Mutating a minibinder against a Leptospira protein

The target is a DUF3293 domain-containing protein from Leptospira, possibly a single domain of it.

Target sequence: MTEFTQAYLSTLYKVEGLTDPIQLGKKNPELDTILTKYNHENWCFMTAWNPHSNLLDLATNRKRNEDLLSEIKTTAKYIVLNGVGESPDVSWSEESFLVLGIDKDTAQYLARKYEQNAIVIGVREGISELVMVQ

Starting binder: SLMRRVKARLERRVAEVVGDAEAVERVVEEILRETLERVGADPEGAEELIEFVLRLVRETIARLVAEGASDAEIVEHVVYDTMQHLAHFLRHPR

Modelled complex:
């Protein structure tokens, strides 16, 4: 078992308005409630920070997320909540978005455009899954 | 954890001197050097990381000052940039 595998599985995907973070392989009842409130079935947790895991400074990462958010908001049907993906020891963190109502193909397109290796997706009452971007 | 303690120390120490860019660089160097020595990092790799991070911090502070950033913003960026590279280095030693 490598340190990278363990770190990957332990990542906390925190979302504004959620007490419990999203975690890979687990359900999140608070998230299910939010999805029901906004009448959406699908969600994706994504970021534009650190393309292909190449470290960028904070200002550049924030600018990339401003661009991603602007693009997401061209579609009025999505609900966007602020989030952060981080290690439990907070040595690593990436500001991110939880996007409700986005289908997998559109989420993959955005992730490829912003040069991301993976995204986290799910459906209401489902587990959270890591999806590699191709 | 070590990284949580290092981050907290960096936040505190940088905030104490944030108005003095050279003092910020010295604090960053001190904390990085102490941490890398504690974990037994390869000396050549440690020096390369320190040199890179100090250059990044210097450039970051200069840009933020020119943009009129607050002290709190400067601390936030310096801490983030330093910790990101330190954590990456410890996961991928050279």

All structures and binding outcomes here come from computation, and none has been measured.

Design 1. The starting binder is the first reference, and its S1 grazes target D89. How does S to K at position 1 alter recognition of the target?

Result: Predicted recognition worsens, and the mutation is dropped. The binder cannot be placed reliably on the target, so no contacts explain the loss.

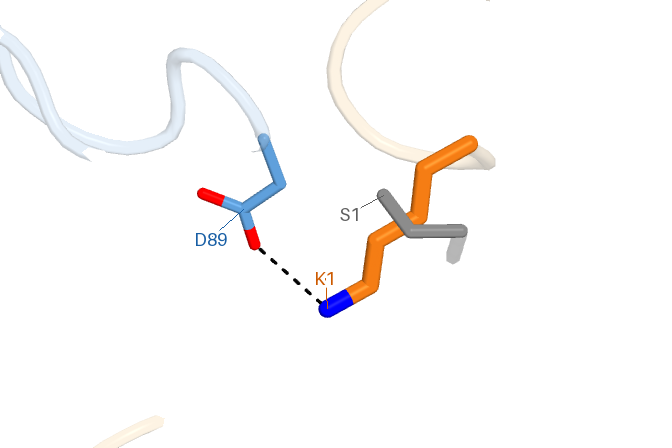
S to K at position 1 near target D89, with the old side chain gray, the new one orange and the target blue. Each close-up shows one of several predicted models, with close polar atoms joined by dashes; only those that persist from model to model count as bonds in the text.

Design 2. Binder H92 lies in a loop and makes no lasting target contact. How is binding affected by H to Y at position 92?

Result: It isn't, really, in the prediction. Tyrosine also finds no steady partner, and the reference stands.

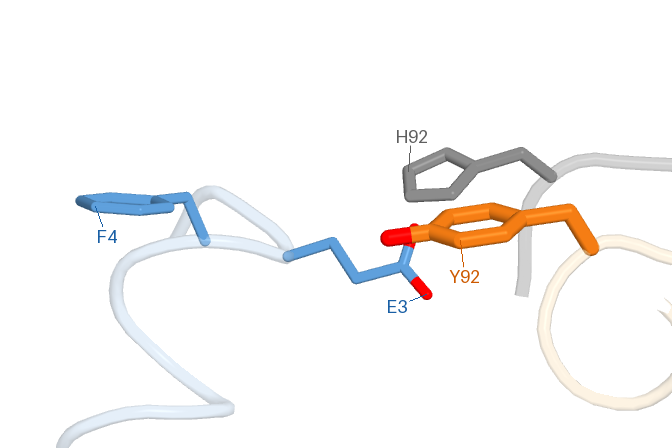
H to Y at position 92, with target E3 and F4.

Design 3. Binder D81, on helix 4, rests against target D57 and hydrogen-bonds to the backbone of target L58. Would D to N at position 81 hurt how the binder sticks?

Result: No, it is predicted to help, and this becomes the reference. Asparagine keeps both contacts. It probably gains by removing a negative charge beside target D57 while preserving the shape and the hydrogen bond.

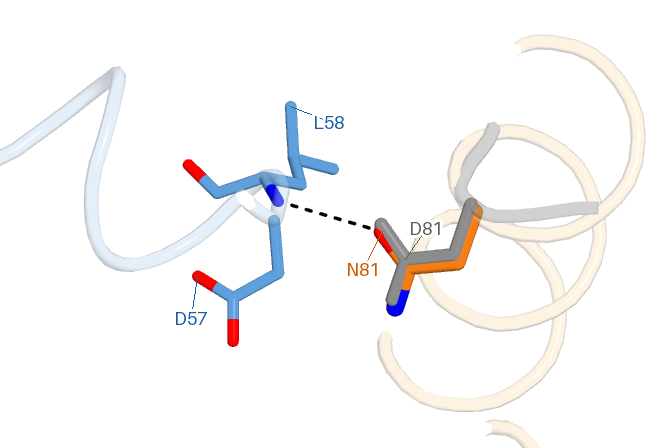
D to N at position 81, with target D57 and L58.

Design 4. Binder H85, a turn further along helix 4, leans on target L55. Is the interaction likely to be reinforced by H to S at position 85?

Result: No, it is predicted to be badly undermined, and histidine stays. No dependable binding arrangement emerges. Serine may be too short to cover the leucine.

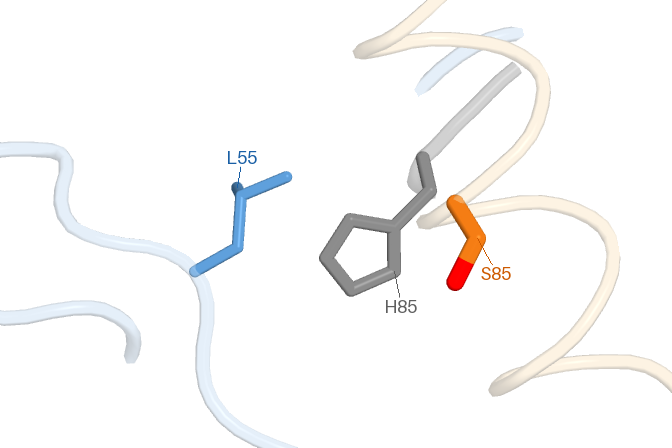
H to S at position 85, with target L55.

Design 5. Binder N81 touches target D57 and bonds to the backbone of target L58. How does N to A at position 81 alter recognition?

Result: Modelled recognition worsens, so asparagine stays. Alanine loses both contacts, binder H77 leaves target A59, and binder Q84 loses its hydrogen bond to target N50. The bond from position 81 may help seat the surrounding helix.

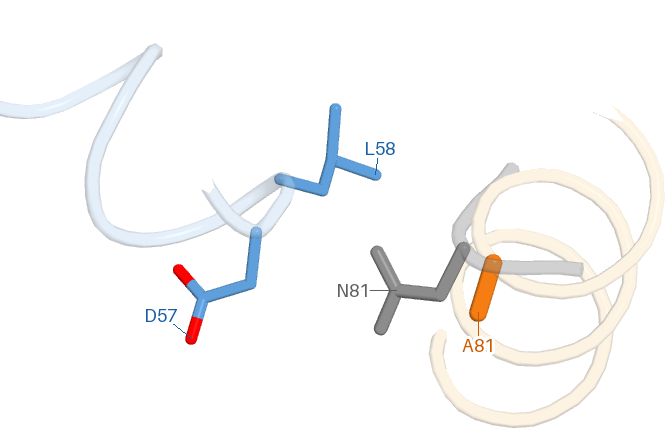
N to A at position 81, with target D57 and L58.

Design 6. Binder Q84, on helix 4, touches target L55 and hydrogen-bonds to target N50 and the backbone of target L56. How is binding affected by Q to S at position 84?

Result: Positively, in the prediction, making this the reference. Serine gives up those bonds and only brushes target L55, so its contacts do not explain the gain. Perhaps a small side chain lets the helix settle more comfortably.

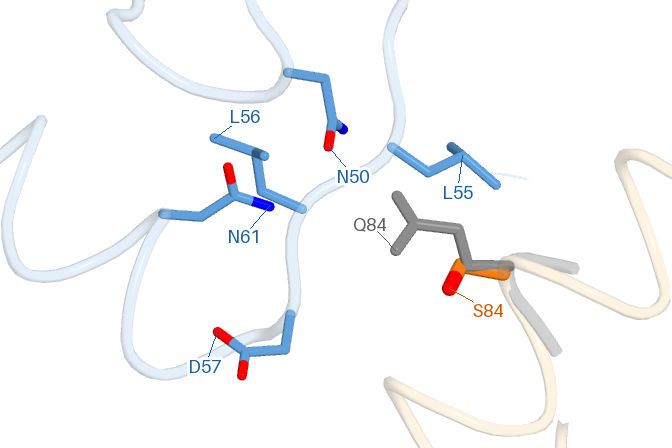
Q to S at position 84, with target N50, L55, L56, D57 and N61.

Design 7. Binder H85 still lies against target L55. Would H to F at position 85 hurt the binder's hold?

Result: Yes, it is predicted to hurt, and histidine stays. Phenylalanine still meets the leucine, but binder Y80 loses a hydrogen bond to target N50. A ring alone seems insufficient, and histidine's size or polarity may matter.

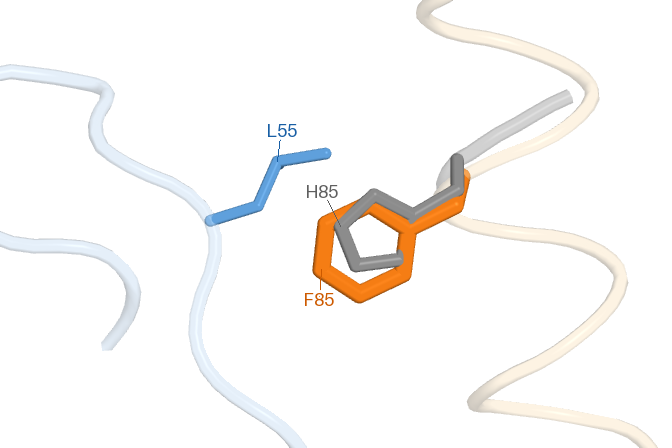
H to F at position 85, with target L55.

Design 8. Binder T60, on helix 3, has no persistent target contact. Is the interaction likely to be reinforced by T to S at position 60?

Result: No, it is expected to be undermined, and threonine stays. Serine makes no steady contact either, while binder R4 gains one with target D89. These contacts leave the loss unexplained.

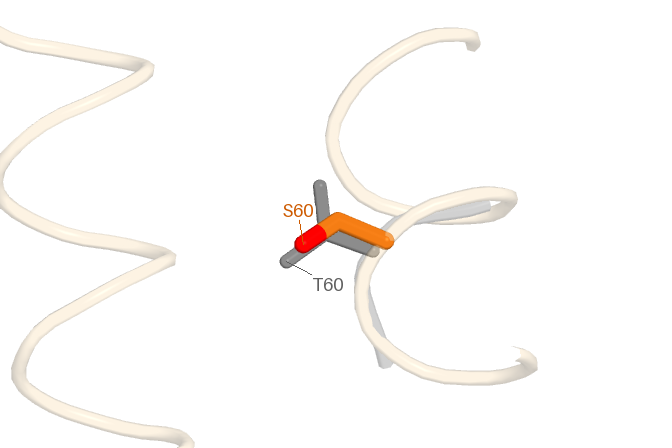
T to S at position 60, with no target residue close enough to draw.

Design 9. On helix 4, binder H77 touches target L58 and A59. Binder Y80 lies against target W49 and L58 and hydrogen-bonds to target N50 and N61. How do H to F at position 77 and Y to G at position 80 alter recognition?

Result: Predicted recognition worsens sharply, and neither is kept. The binder has no reliable placement. Losing tyrosine's ring and hydroxyl is a plausible cause, but the two mutations' effects cannot be separated.

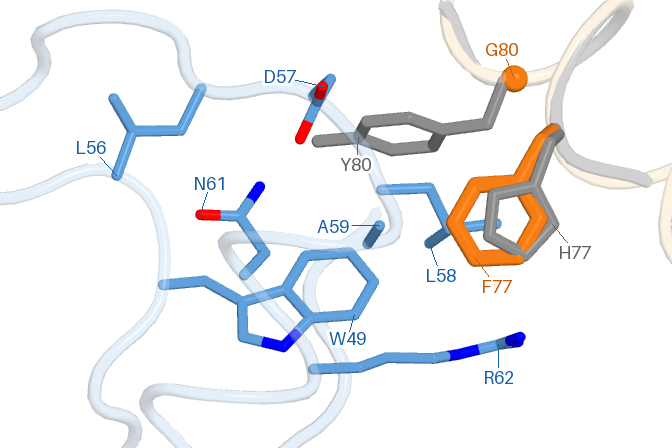
H to F at position 77 and Y to G at position 80, laid onto the reference's pose, with target W49, L58, A59, N61 and their neighbours.

Design 10. Binder E76, on helix 4, touches target L58, forms a salt bridge with target R62 and sits near the like-charged target E95. How is binding affected by E to Q at position 76?

Result: Very negatively, as computed, so glutamate stays. Glutamine still touches target L58 and hydrogen-bonds to target R62. Since the side chains are similar in shape, the charge is probably what counts.

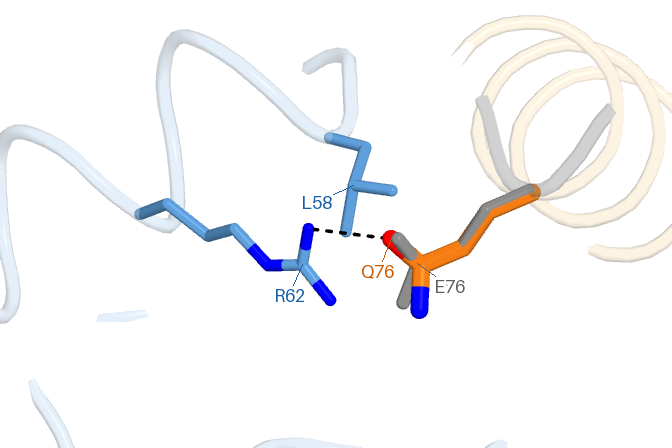
E to Q at position 76, with target L58 and R62.

Design 11. Binder G45, on helix 3, has no steady target contact, while binder N81 meets target D57 and the backbone of target L58. Would G to A at position 45 with N to T at position 81 hurt binding?

Result: Yes, the pair is predicted to hurt and is dropped. Neither new residue holds a target contact. Binder Y80 trades its bond to target N50 for one to the backbone of target L56 and meets target D57, while binder S84 settles against target L55. The lost bond at position 81 may be responsible, though neither mutation is tested alone.

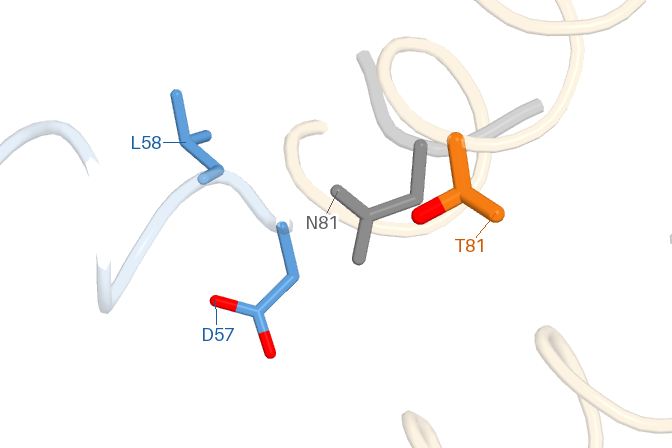
N to T at position 81, with target D57 and L58.

Design 12. Binder A21, on helix 2, does not engage the target. Is the interaction likely to be reinforced by A to S at position 21?

Result: No, the prediction leaves it about as is, and the reference stands. Serine is likewise out of the target's reach.

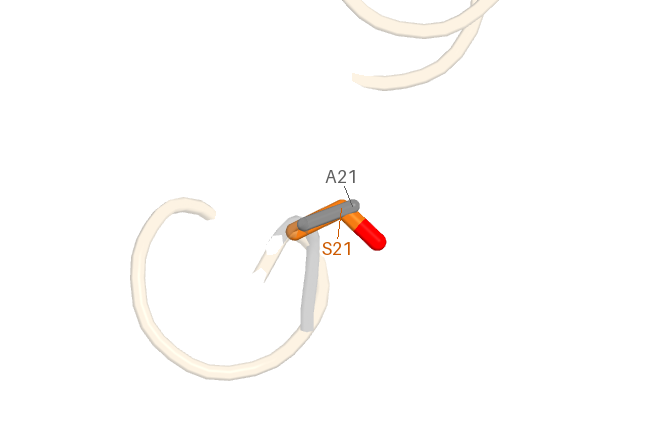
A to S at position 21, with no target residue close enough to draw.

Design 13. Binder E76 pairs with target R62 and touches target L58. How does E to R at position 76 alter recognition?

Result: Computed recognition worsens greatly, and glutamate stays. No trustworthy bound arrangement appears. Arginine probably repels target R62, and the nearby acidic target E95 apparently does not compensate.

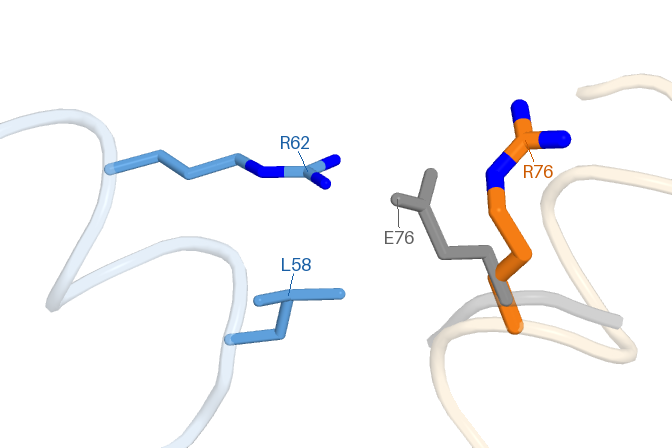
E to R at position 76, with target L58 and R62.

Design 14. On helix 4, binder A87 rests on target S91, and binder F89 has no regular target contact. How is binding affected by A to G at position 87 with F to H at position 89?

Result: Positively, as modelled, and both enter the reference. Glycine only skims target S91, and histidine finds no steady target partner. However, binder R91 now bonds to the backbone of target S91 and lies against target W92, while binder S1 bonds to the backbone of target D89. Removing a methyl group may let this target loop approach, but neither mutation can be credited alone.

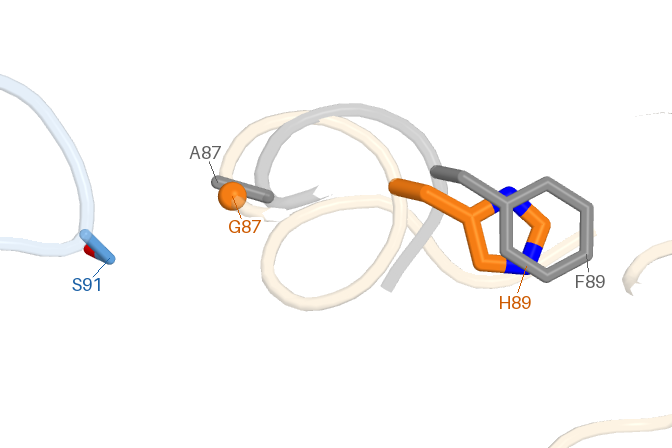
A to G at position 87 and F to H at position 89, with target S91.

Design 15. Binder R4, on helix 1, bonds to the backbone of target P88 and touches target V90. Would R to L at position 4 hurt how the binder sticks?

Result: No, no real effect is predicted, and the reference stands. Leucine still touches target V90. The bond to target P88 disappears, as does binder S1's bond to target D89, suggesting that both are dispensable.

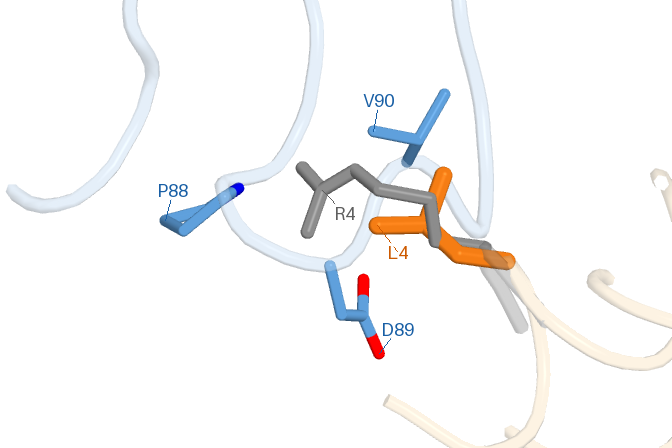
R to L at position 4, with target P88, D89 and V90.

Design 16. Binder S84 only grazes target L55. Is the interaction likely to be reinforced by S to K at position 84?

Result: No, it is predicted to be severely undermined, and serine stays. The binder's placement becomes uncertain. Long lysine may crowd the interface, which fits serine also outperforming glutamine.

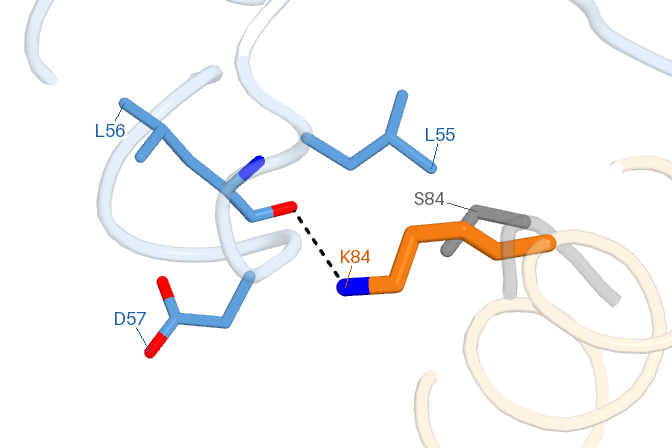
S to K at position 84, with target L55, L56 and D57.

Design 17. Binder N81 sits against target D57 and bonds to the backbone of target L58. How does N to R at position 81 alter recognition?

Result: Predicted recognition worsens greatly, and asparagine stays. No convincing complex emerges. Although its charge complements target D57, arginine is probably too long for this spot.

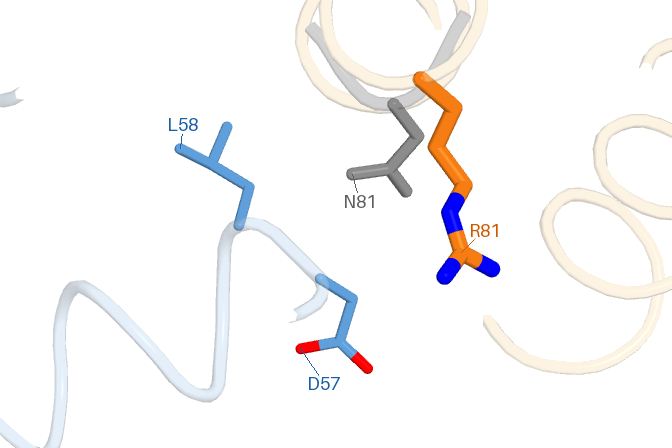
N to R at position 81, with target D57 and L58.

Design 18. Binder R4 contacts target V90 and the backbone of target P88. How is binding affected by R to E at position 4?

Result: Hardly at all, in the prediction, so the reference stands. Glutamate loses the backbone bond but still meets target V90. Charge seems to matter little here.

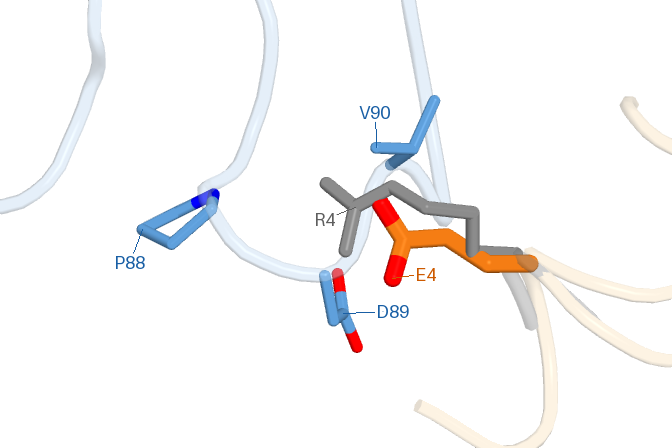
R to E at position 4, with target P88, D89 and V90.

Design 19. Binder H88, on helix 4, leans on target L55. Would H to Y at position 88 hurt binding?

Result: No, no real effect is expected, and histidine stays. Tyrosine meets the same leucine, so either ring seems to serve.

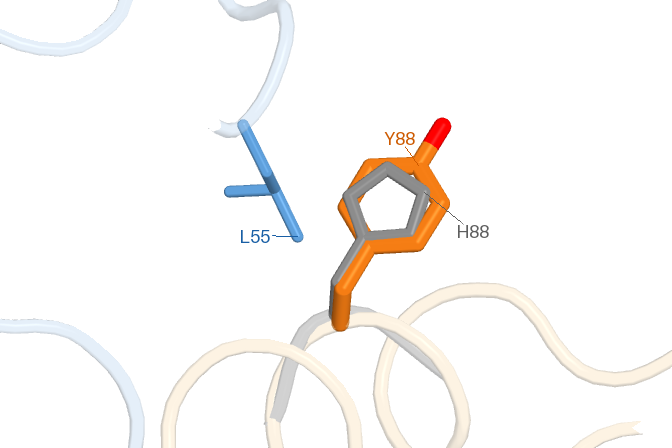
H to Y at position 88, with target L55.

The best overall is design 14, which is predicted to bind far better than the start, with a confidently modelled interface. It carries D to N at position 81, Q to S at position 84, A to G at position 87 and F to H at position 89.

Final binder: SLMRRVKARLERRVAEVVGDAEAVERVVEEILRETLERVGADPEGAEELIEFVLRLVRETIARLVAEGASDAEIVEHVVYNTMSHLGHHLRHPR

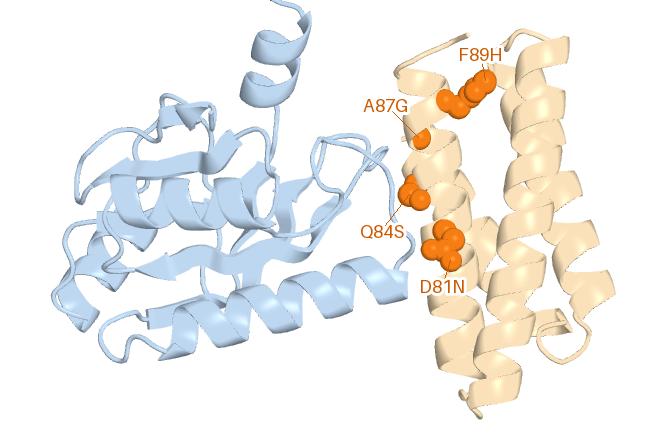
The final complex, with the target pale blue, the binder pale orange and side chains that differ from the start as orange spheres.

The predictions favor a binder that lays helix 4 along target L55 to R62. On the binder, they favor negatively charged glutamate at 76 for target R62, neutral asparagine at 81 for the backbone of target L58, small serine at 84 and histidine at 85 against target L55. Binder H77 and Y80, tested only together, supply rings around target L58. Binder G87 and H89 are favored as a pair, which accompanies binder R91 reaching target S91 and W92. Binder positions 4, 21, 88 and 92 tolerate the replacements tried.

The predictions argue against neutralising or reversing the charge at binder position 76, putting long positive side chains at 81 or 84, giving up the hydrogen bond at 81, and using serine or phenylalanine at 85. They also disfavor lysine at 1 and serine at 60, for reasons the contacts do not reveal.